# Mutating a nanobody against an Actinomycetes acyl carrier protein

The target is an acyl carrier protein from Actinomycetes: MTIETPTGDSFVDQVSFTIDDLRNLLRDAVGVEDGVDLDGRIEDVPFGDLGYDSLALIEMASHLKRTSGIVIPDDAAAELSSPRAAVEIINAHLADRDRSE

The starting nanobody is: QVQLVESGGGLVQAGGSLRLSCAASRRPDSIADMAWFRQAPGKEREFVAKIRWDFGSTTYGDSVKGRFTISRDKGKNTVYLQMDSLKPEDTAVYYCAARTWSSSYTGEEGFDYWGQGTQVTVSS

Structure prediction before any mutation:
């Protein structure tokens, strides 16, 4: 079976954490501030402008670890400036999953 | 070991609906995606839909957008495919599949767990 370049078929790409996954993670872990549209163009909006402070991002990272086992190291967590940055950081650490034994 | 068992296939008239189920034998701790693929006779296996197990995000193949809906019930370790507005070209064996966060391959080769398939036949 050859998976020669299915043009425009990104849903069969290598597994990755997506912006939509982040939207759902934020809703589940923290919730959404009144007036904020997480379904909008949020990728480059700082988390603070979306209503998420550093405690909210800690809660998000904690929830992510509990549900998927993906671990964001503390020094990488300091760089969670925007949804785009978060998606990039999470993808860089997919191999750092921690599952309770 | 995760084992996947599909059910709900059958014969239906064009324009009709079917709901497929895929039960996993145990809760998969490392599963990233559950998906449906289908294969019609003489054709390559085709992606239908996938759902991000933990977060519920969905993706659909172009040929089924707007007609099919993937969902899951995490408590029952089950994924569903609601198929509406069925057409004769939807006739195929439908396979449930799963991949983990450690999967590094694209396409169906990235899916390590597969069911036996369930036949869906849409008559005109």
């Amino acid at each position: 079976m050859t998976i020669e370049t299915p043009t425009g078929d990104s849903f069969v790409d290598q597994v990755s954490f997506t912006i939509d996954d982040l939207r759902n993670l934020l809703r589940d872990a923290v919730g959404v501030e009144d007036g904020v549209d997480l379904d909008g163009r949020i990728e480059d909006v700082p988390f603070g402008d979306l209503g998420y402070d550093s405690l909210a991002l800690i809660e998000m990272a904690s929830h992510l670890k509990r549900t998927s086992g993906i671990v964001i190291p503390d020094d990488a967590a300091a760089e969670l400036s925007s949804p785009r940055a978060a998606v990039e950081i999470i993808n860089a650490h997919l191999a750092d999953r921690d599952r309770s034994e | 070991q995760v084992q996947l068992v599909e059910s709900g296939g059958g014969l239906v008239q064009a324009g009709g609906s079917l709901r497929l189920s895929c039960a996993a034998s145990r809760r998969p701790d490392s599963i990233a995606d559950m998906a449906w693929f289908r294969q019609a006779p003489g054709k390559e296996r085709e992606f239908v839909a996938k759902i991000r197990w933990d977060f519920g995000s969905t993706t659909y193949g172009d040929s089924v957008k707007g007609r099919f809906t993937i969902s899951r019930d995490k408590g029952k370790n089950t994924v569903y495919l609601q198929m509406d507005s069925l057409k004769p070209e939807d006739t195929a064996v439908y396979y449930c599949a799963a991949r983990t966060w450690s999967s590094s391959y694209t396409g169906e080769e990235g899916f390590d767990y597969w069911g036996q398939g369930t036949q869906v036949t849409v008559s005109s």

All structures and binding effects described here are predicted by computer, not measured in a laboratory.

## R99N

R99, in the nanobody's CDR3, hydrogen-bonds to the backbone of target D13 and rests against target V15. Against the starting design, R99N loses heavily on predicted binding. The mutant has no reliable bound structure, perhaps because asparagine is too short to reach that backbone. The starting design remains the current lead.

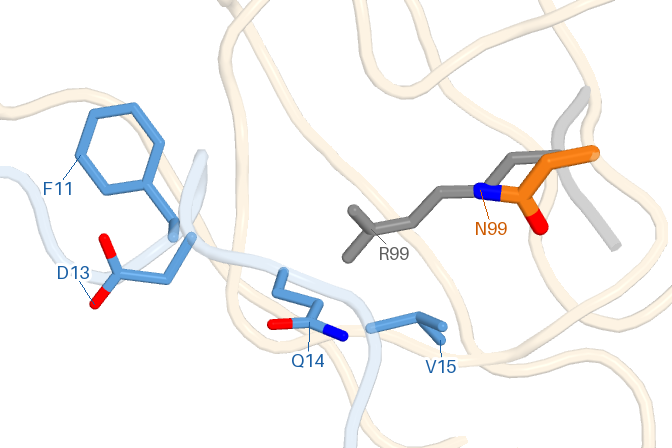
R99N is overlaid on the earlier pose near target D13 and V15, with the old side chain gray, the new one orange and target residues blue. Here and below, any dashes link polar atoms that lie close in one sampled model; the description keeps to bonds found in a majority of the models.

## S30Y+R52H

S30 in CDR1 has no stable target contact, while R52 in CDR2 forms a salt bridge with target D21 and a hydrogen bond to the backbone of target S16. The S30Y+R52H mutant is expected to bind far more weakly than the current lead. Its placement is uncertain. Histidine, short and mostly neutral, may forfeit the salt bridge, although the two mutations are not separated.

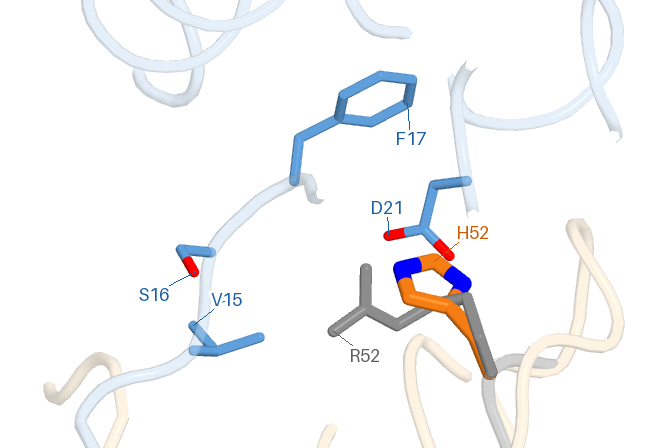
R52H is overlaid on the earlier pose near target S16 and D21.

## S57Y

S57 in CDR2 hydrogen-bonds to D21 and N24 on a target helix. Predicted binding by S57Y trails far behind that of the current lead. No dependable binding mode emerges. Tyrosine keeps a hydroxyl, but its ring probably carries that group too far out and crowds the helix.

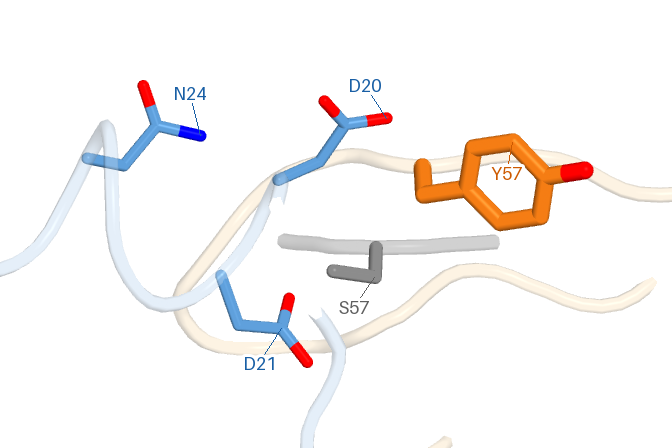
S57Y is shown with target D20, D21 and N24.

## W101R

W101 in CDR3 lies against target V15, I70, L94 and R97. W101R brings a large loss in predicted affinity, and the mutant cannot be placed with confidence. A charged side chain likely suits this mostly hydrophobic patch poorly, especially beside target R97.

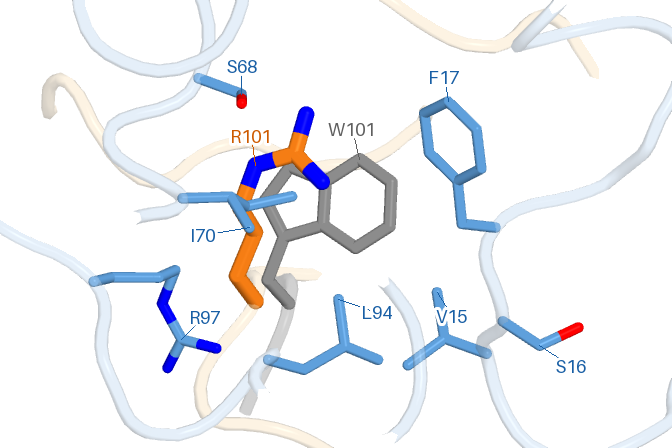
W101R is overlaid on the earlier pose among target V15, I70, L94 and R97.

## R52K+S103Y

Lysine replaces R52, the partner of target S16 and D21, and tyrosine replaces CDR3's S103, which grazes target V15. Against the current lead, R52K+S103Y loses on predicted binding by a wide margin. Its contacts are unresolved. Lysine keeps the charge without arginine's hydrogen-bonding geometry, but the bulky tyrosine could also be responsible.

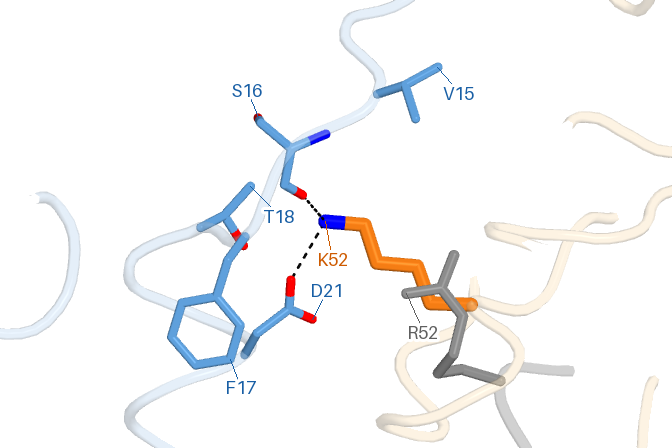
R52K is shown with target S16, F17 and D21.

## S103H

Here S103, at the edge of target V15, changes alone. The S103H mutant is predicted to bind more weakly than the current lead. H103 gains a backbone hydrogen bond with target D98, but the nanobody shifts: S57 loses its bond to target D21, R99 its bond to target D13, and W101 its contact with target R97. The new bond apparently cannot repay those losses.

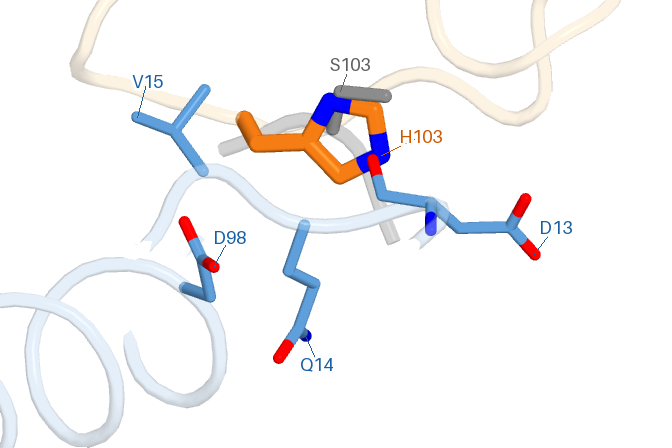
S103H is shown with target V15 and D98.

## S57V+S103P

S57 bonds to target D21 and N24, and S103 brushes target V15. Modelled binding by S57V+S103P falls far short of the current lead's, with no trustworthy complex to inspect. Valine lacks the bonding hydroxyl and proline restricts the CDR3 backbone, so either could do the damage.

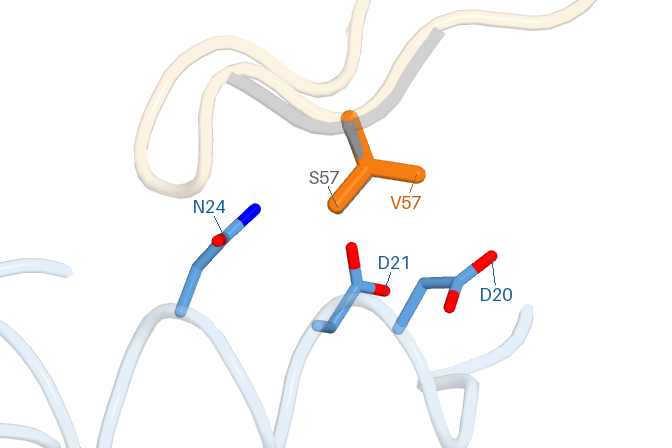
S57V is overlaid on the earlier pose near target D21 and N24.

## D29N+A32G

In CDR1, D29 makes no lasting target contact and A32 only skims target V15. D29N+A32G gives a steep drop in predicted affinity and no settled orientation. The old contacts do not explain this, though glycine might loosen the loop.

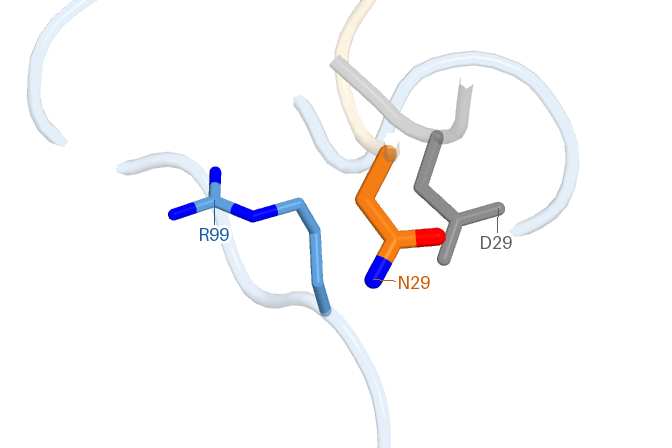
D29N is overlaid on the earlier pose near the target's own R99.

## Y105R

Y105 in CDR3 makes glancing contact with target Q14. Against the current lead, Y105R wins on predicted binding. R105 is just as marginal a neighbor of Q14, so direct contacts offer no explanation. The target is acidic, however, and added positive charge may attract it from a distance. This mutant becomes the current lead.

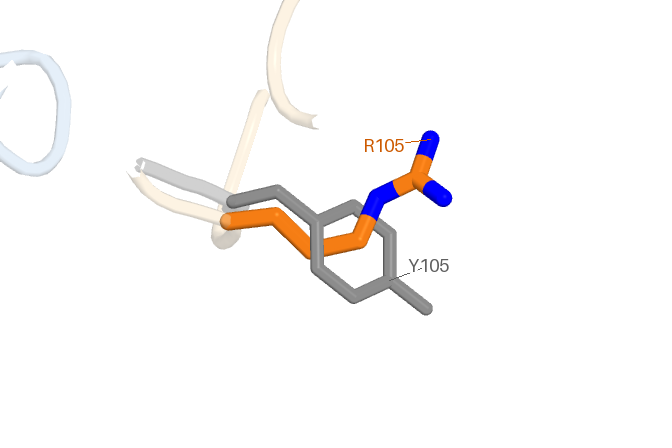
Y105R is shown with no target residue near enough to draw.

## R52L

R52, which engages target S16 and D21, now changes alone. The R52L mutant is expected to bind much more weakly than the current lead. Its position on the target is unclear. Leucine's side chain forms neither salt bridges nor hydrogen bonds, suggesting that hydrophobic bulk cannot replace arginine's polar tip.

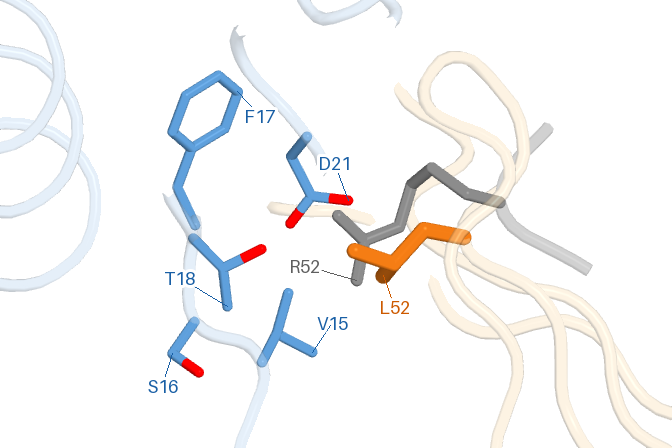
R52L is shown with target S16, F17 and D21.

## R99M

Methionine replaces the nanobody's R99, which meets target V15 and the backbone of target D13. Predicted binding by R99M trails that of the current lead. M99 still touches V15 but loses the backbone bond, while F47 parts from target V12 and W101 from target F17. Nonpolar contact seems to do only part of arginine's job.

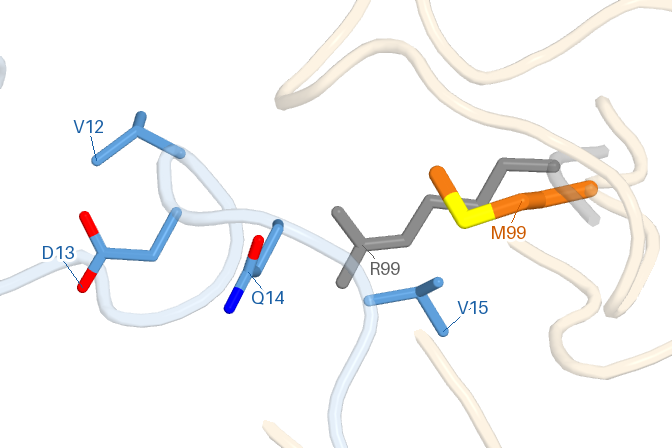
R99M is shown with target V12, D13 and V15.

## K50H

K50 in CDR2 just reaches target F11. K50H produces a large loss in predicted affinity and no convincing bound arrangement. So faint a contact does not account for this, although losing positive charge near an acidic target may contribute.

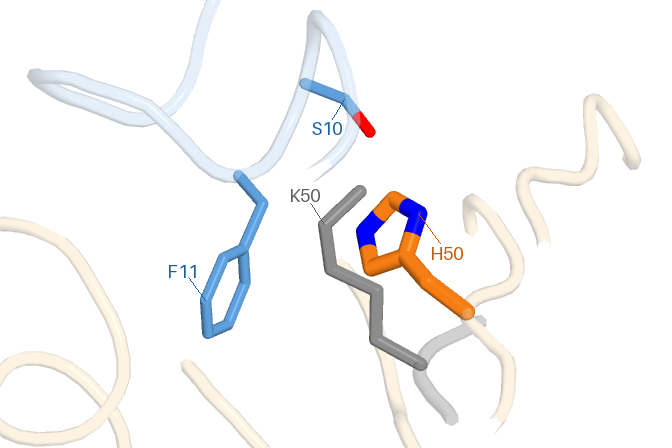
K50H is shown with target S10 and F11.

## R99K

Lysine preserves the charge of the nanobody's R99, the partner of target D13 and V15. Against the current lead, R99K loses badly on computed binding. Its contacts cannot be assigned. Charge alone appears insufficient, and the backbone bond probably depends on arginine's reach and flat guanidinium group.

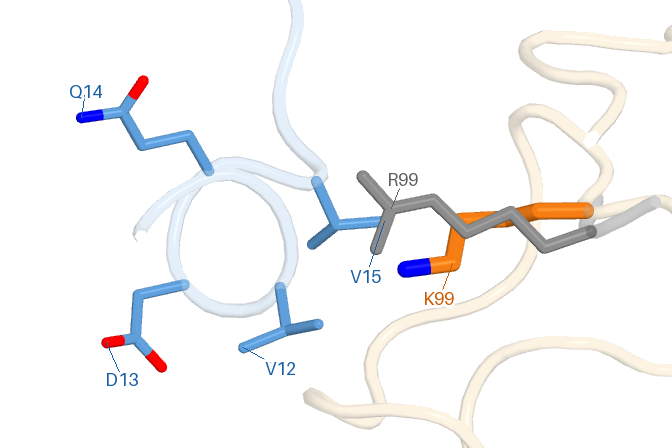
R99K is shown with target D13, Q14 and V15.

## D54E

In the current lead, CDR2's D54 touches target T67 and hydrogen-bonds to target S68. The D54E mutant is predicted to bind more strongly than that lead. E54 keeps the T67 contact but drops the S68 bond and sits near the like-charged target D28, while F55 loses its backbone bond with target N24. These changes look unfavorable and leave the gain unexplained. The current lead now carries D54E+Y105R.

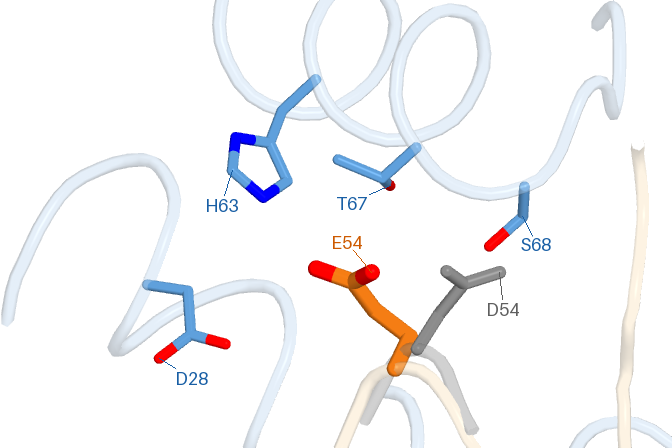
D54E is shown with target D28, T67 and S68.

## W101Y

W101 now nestles among target V15, F17, S68, I70 and L94. Computed binding by W101Y lags far behind that of the current lead, and its bound geometry is doubtful. Tyrosine is still aromatic, but its smaller, more polar ring probably covers this patch less well.

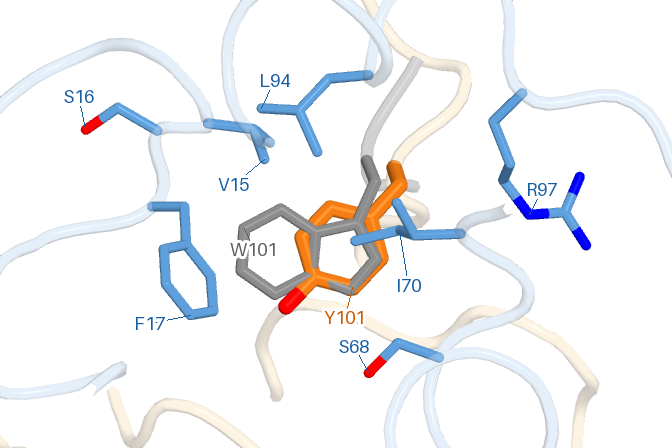
W101Y is shown with target V15, F17, I70 and L94.

## R99H

Histidine takes the place of the nanobody's R99, beside target D13 and V15. R99H brings a loss in predicted affinity. H99 retains the V15 contact without the D13 backbone bond, and the nanobody moves. T106 leaves target D13 and Q14, and G107 loses its backbone-to-backbone bond with target V12. Arginine may therefore help align CDR3 along this target loop.

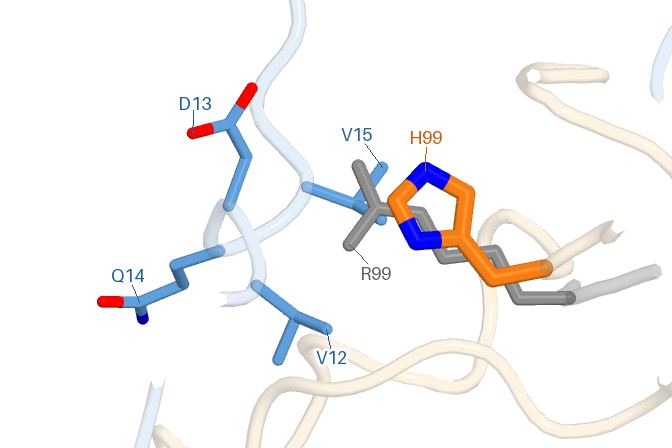
R99H is shown with target V12, D13, Q14 and V15.

## M34F+F55Y

M34 in CDR1 has no persistent target contact, while F55 in CDR2 leans on target D21, N24 and L25. Against the current lead, M34F+F55Y wins on modelled binding. Y55 keeps the same partners and F34 gains none. The added hydroxyl may suit the partly polar helix face, or F34 may steady the nanobody internally, but neither mutation can be credited alone. Both join the current lead.

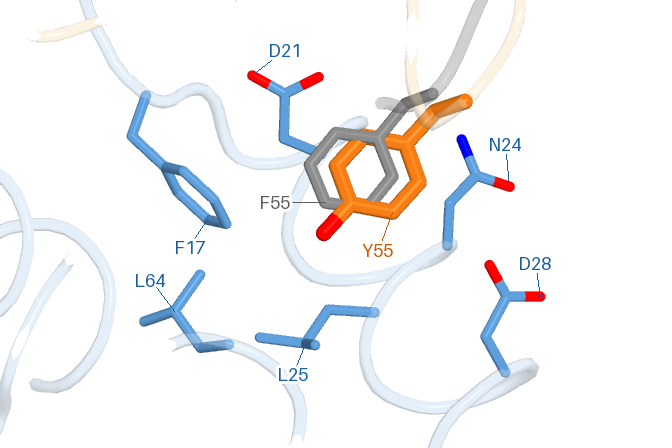
F55Y is shown with target D21, N24 and L25.

## S30Q+R52M

S30 now lightly brushes target T67, S68 and G69, and R52 still bonds to target S16 and D21. The S30Q+R52M mutant is expected to bind far more weakly than the current lead. No credible complex results. As with R52L, losing arginine's polar bonds is a plausible cause, though S30Q may contribute.

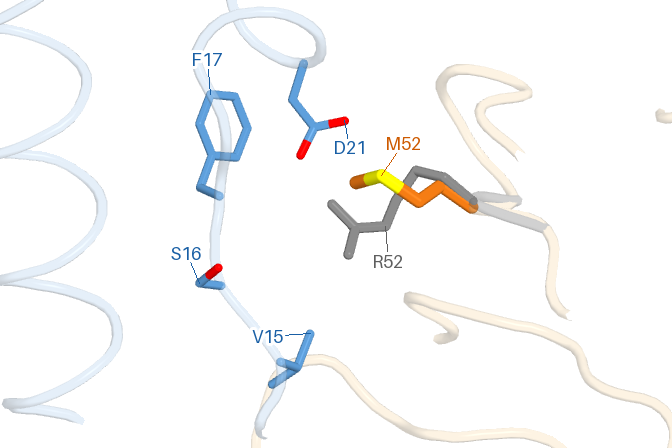
R52M is overlaid on the earlier pose near target S16 and D21.

## The final design: M34F+D54E+F55Y+Y105R

The best design overall is: QVQLVESGGGLVQAGGSLRLSCAASRRPDSIADFAWFRQAPGKEREFVAKIRWEYGSTTYGDSVKGRFTISRDKGKNTVYLQMDSLKPEDTAVYYCAARTWSSSRTGEEGFDYWGQGTQVTVSS

It is predicted to bind far better than the starting nanobody, and its interface is modelled with confidence.

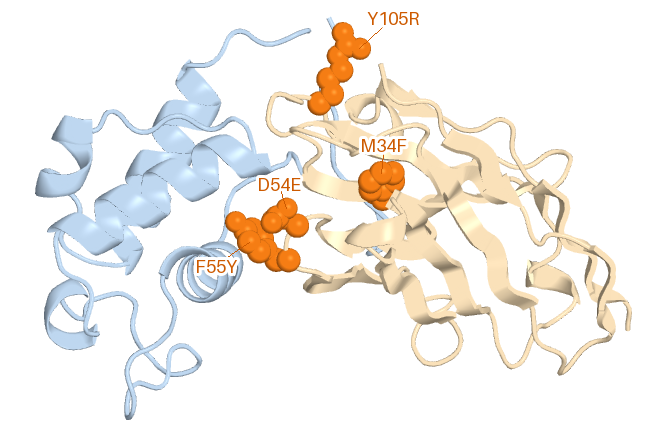
The final complex shows the target in pale blue, the nanobody in pale orange and the mutated side chains as orange spheres.

## What this target wants from a binder

The predictions favor three anchors on the nanobody. Arginine at 52 pairs with target D21 and the backbone of target S16. Arginine at 99 bonds to the backbone of target D13 while lying against target V15. Tryptophan at 101 covers the target's hydrophobic V15, F17, I70 and L94, and in the final design also hydrogen-bonds to target S68.

Around these, the predictions favor a small polar serine at 57, an aromatic ring at 55 against the target helix, and lysine at 50. The nanobody's F47, T106, G107 and F111 line the target loop around V12. Predicted gains come outside the anchors, from arginine at 105, glutamate at 54, and F34 together with Y55.

The predictions argue against replacing an anchor, even as conservatively as R99K or W101Y, and against placing a bulky ring at 57 or 103. Light contact is no guarantee that a position is free to change, as the predicted losses for K50H and D29N+A32G show.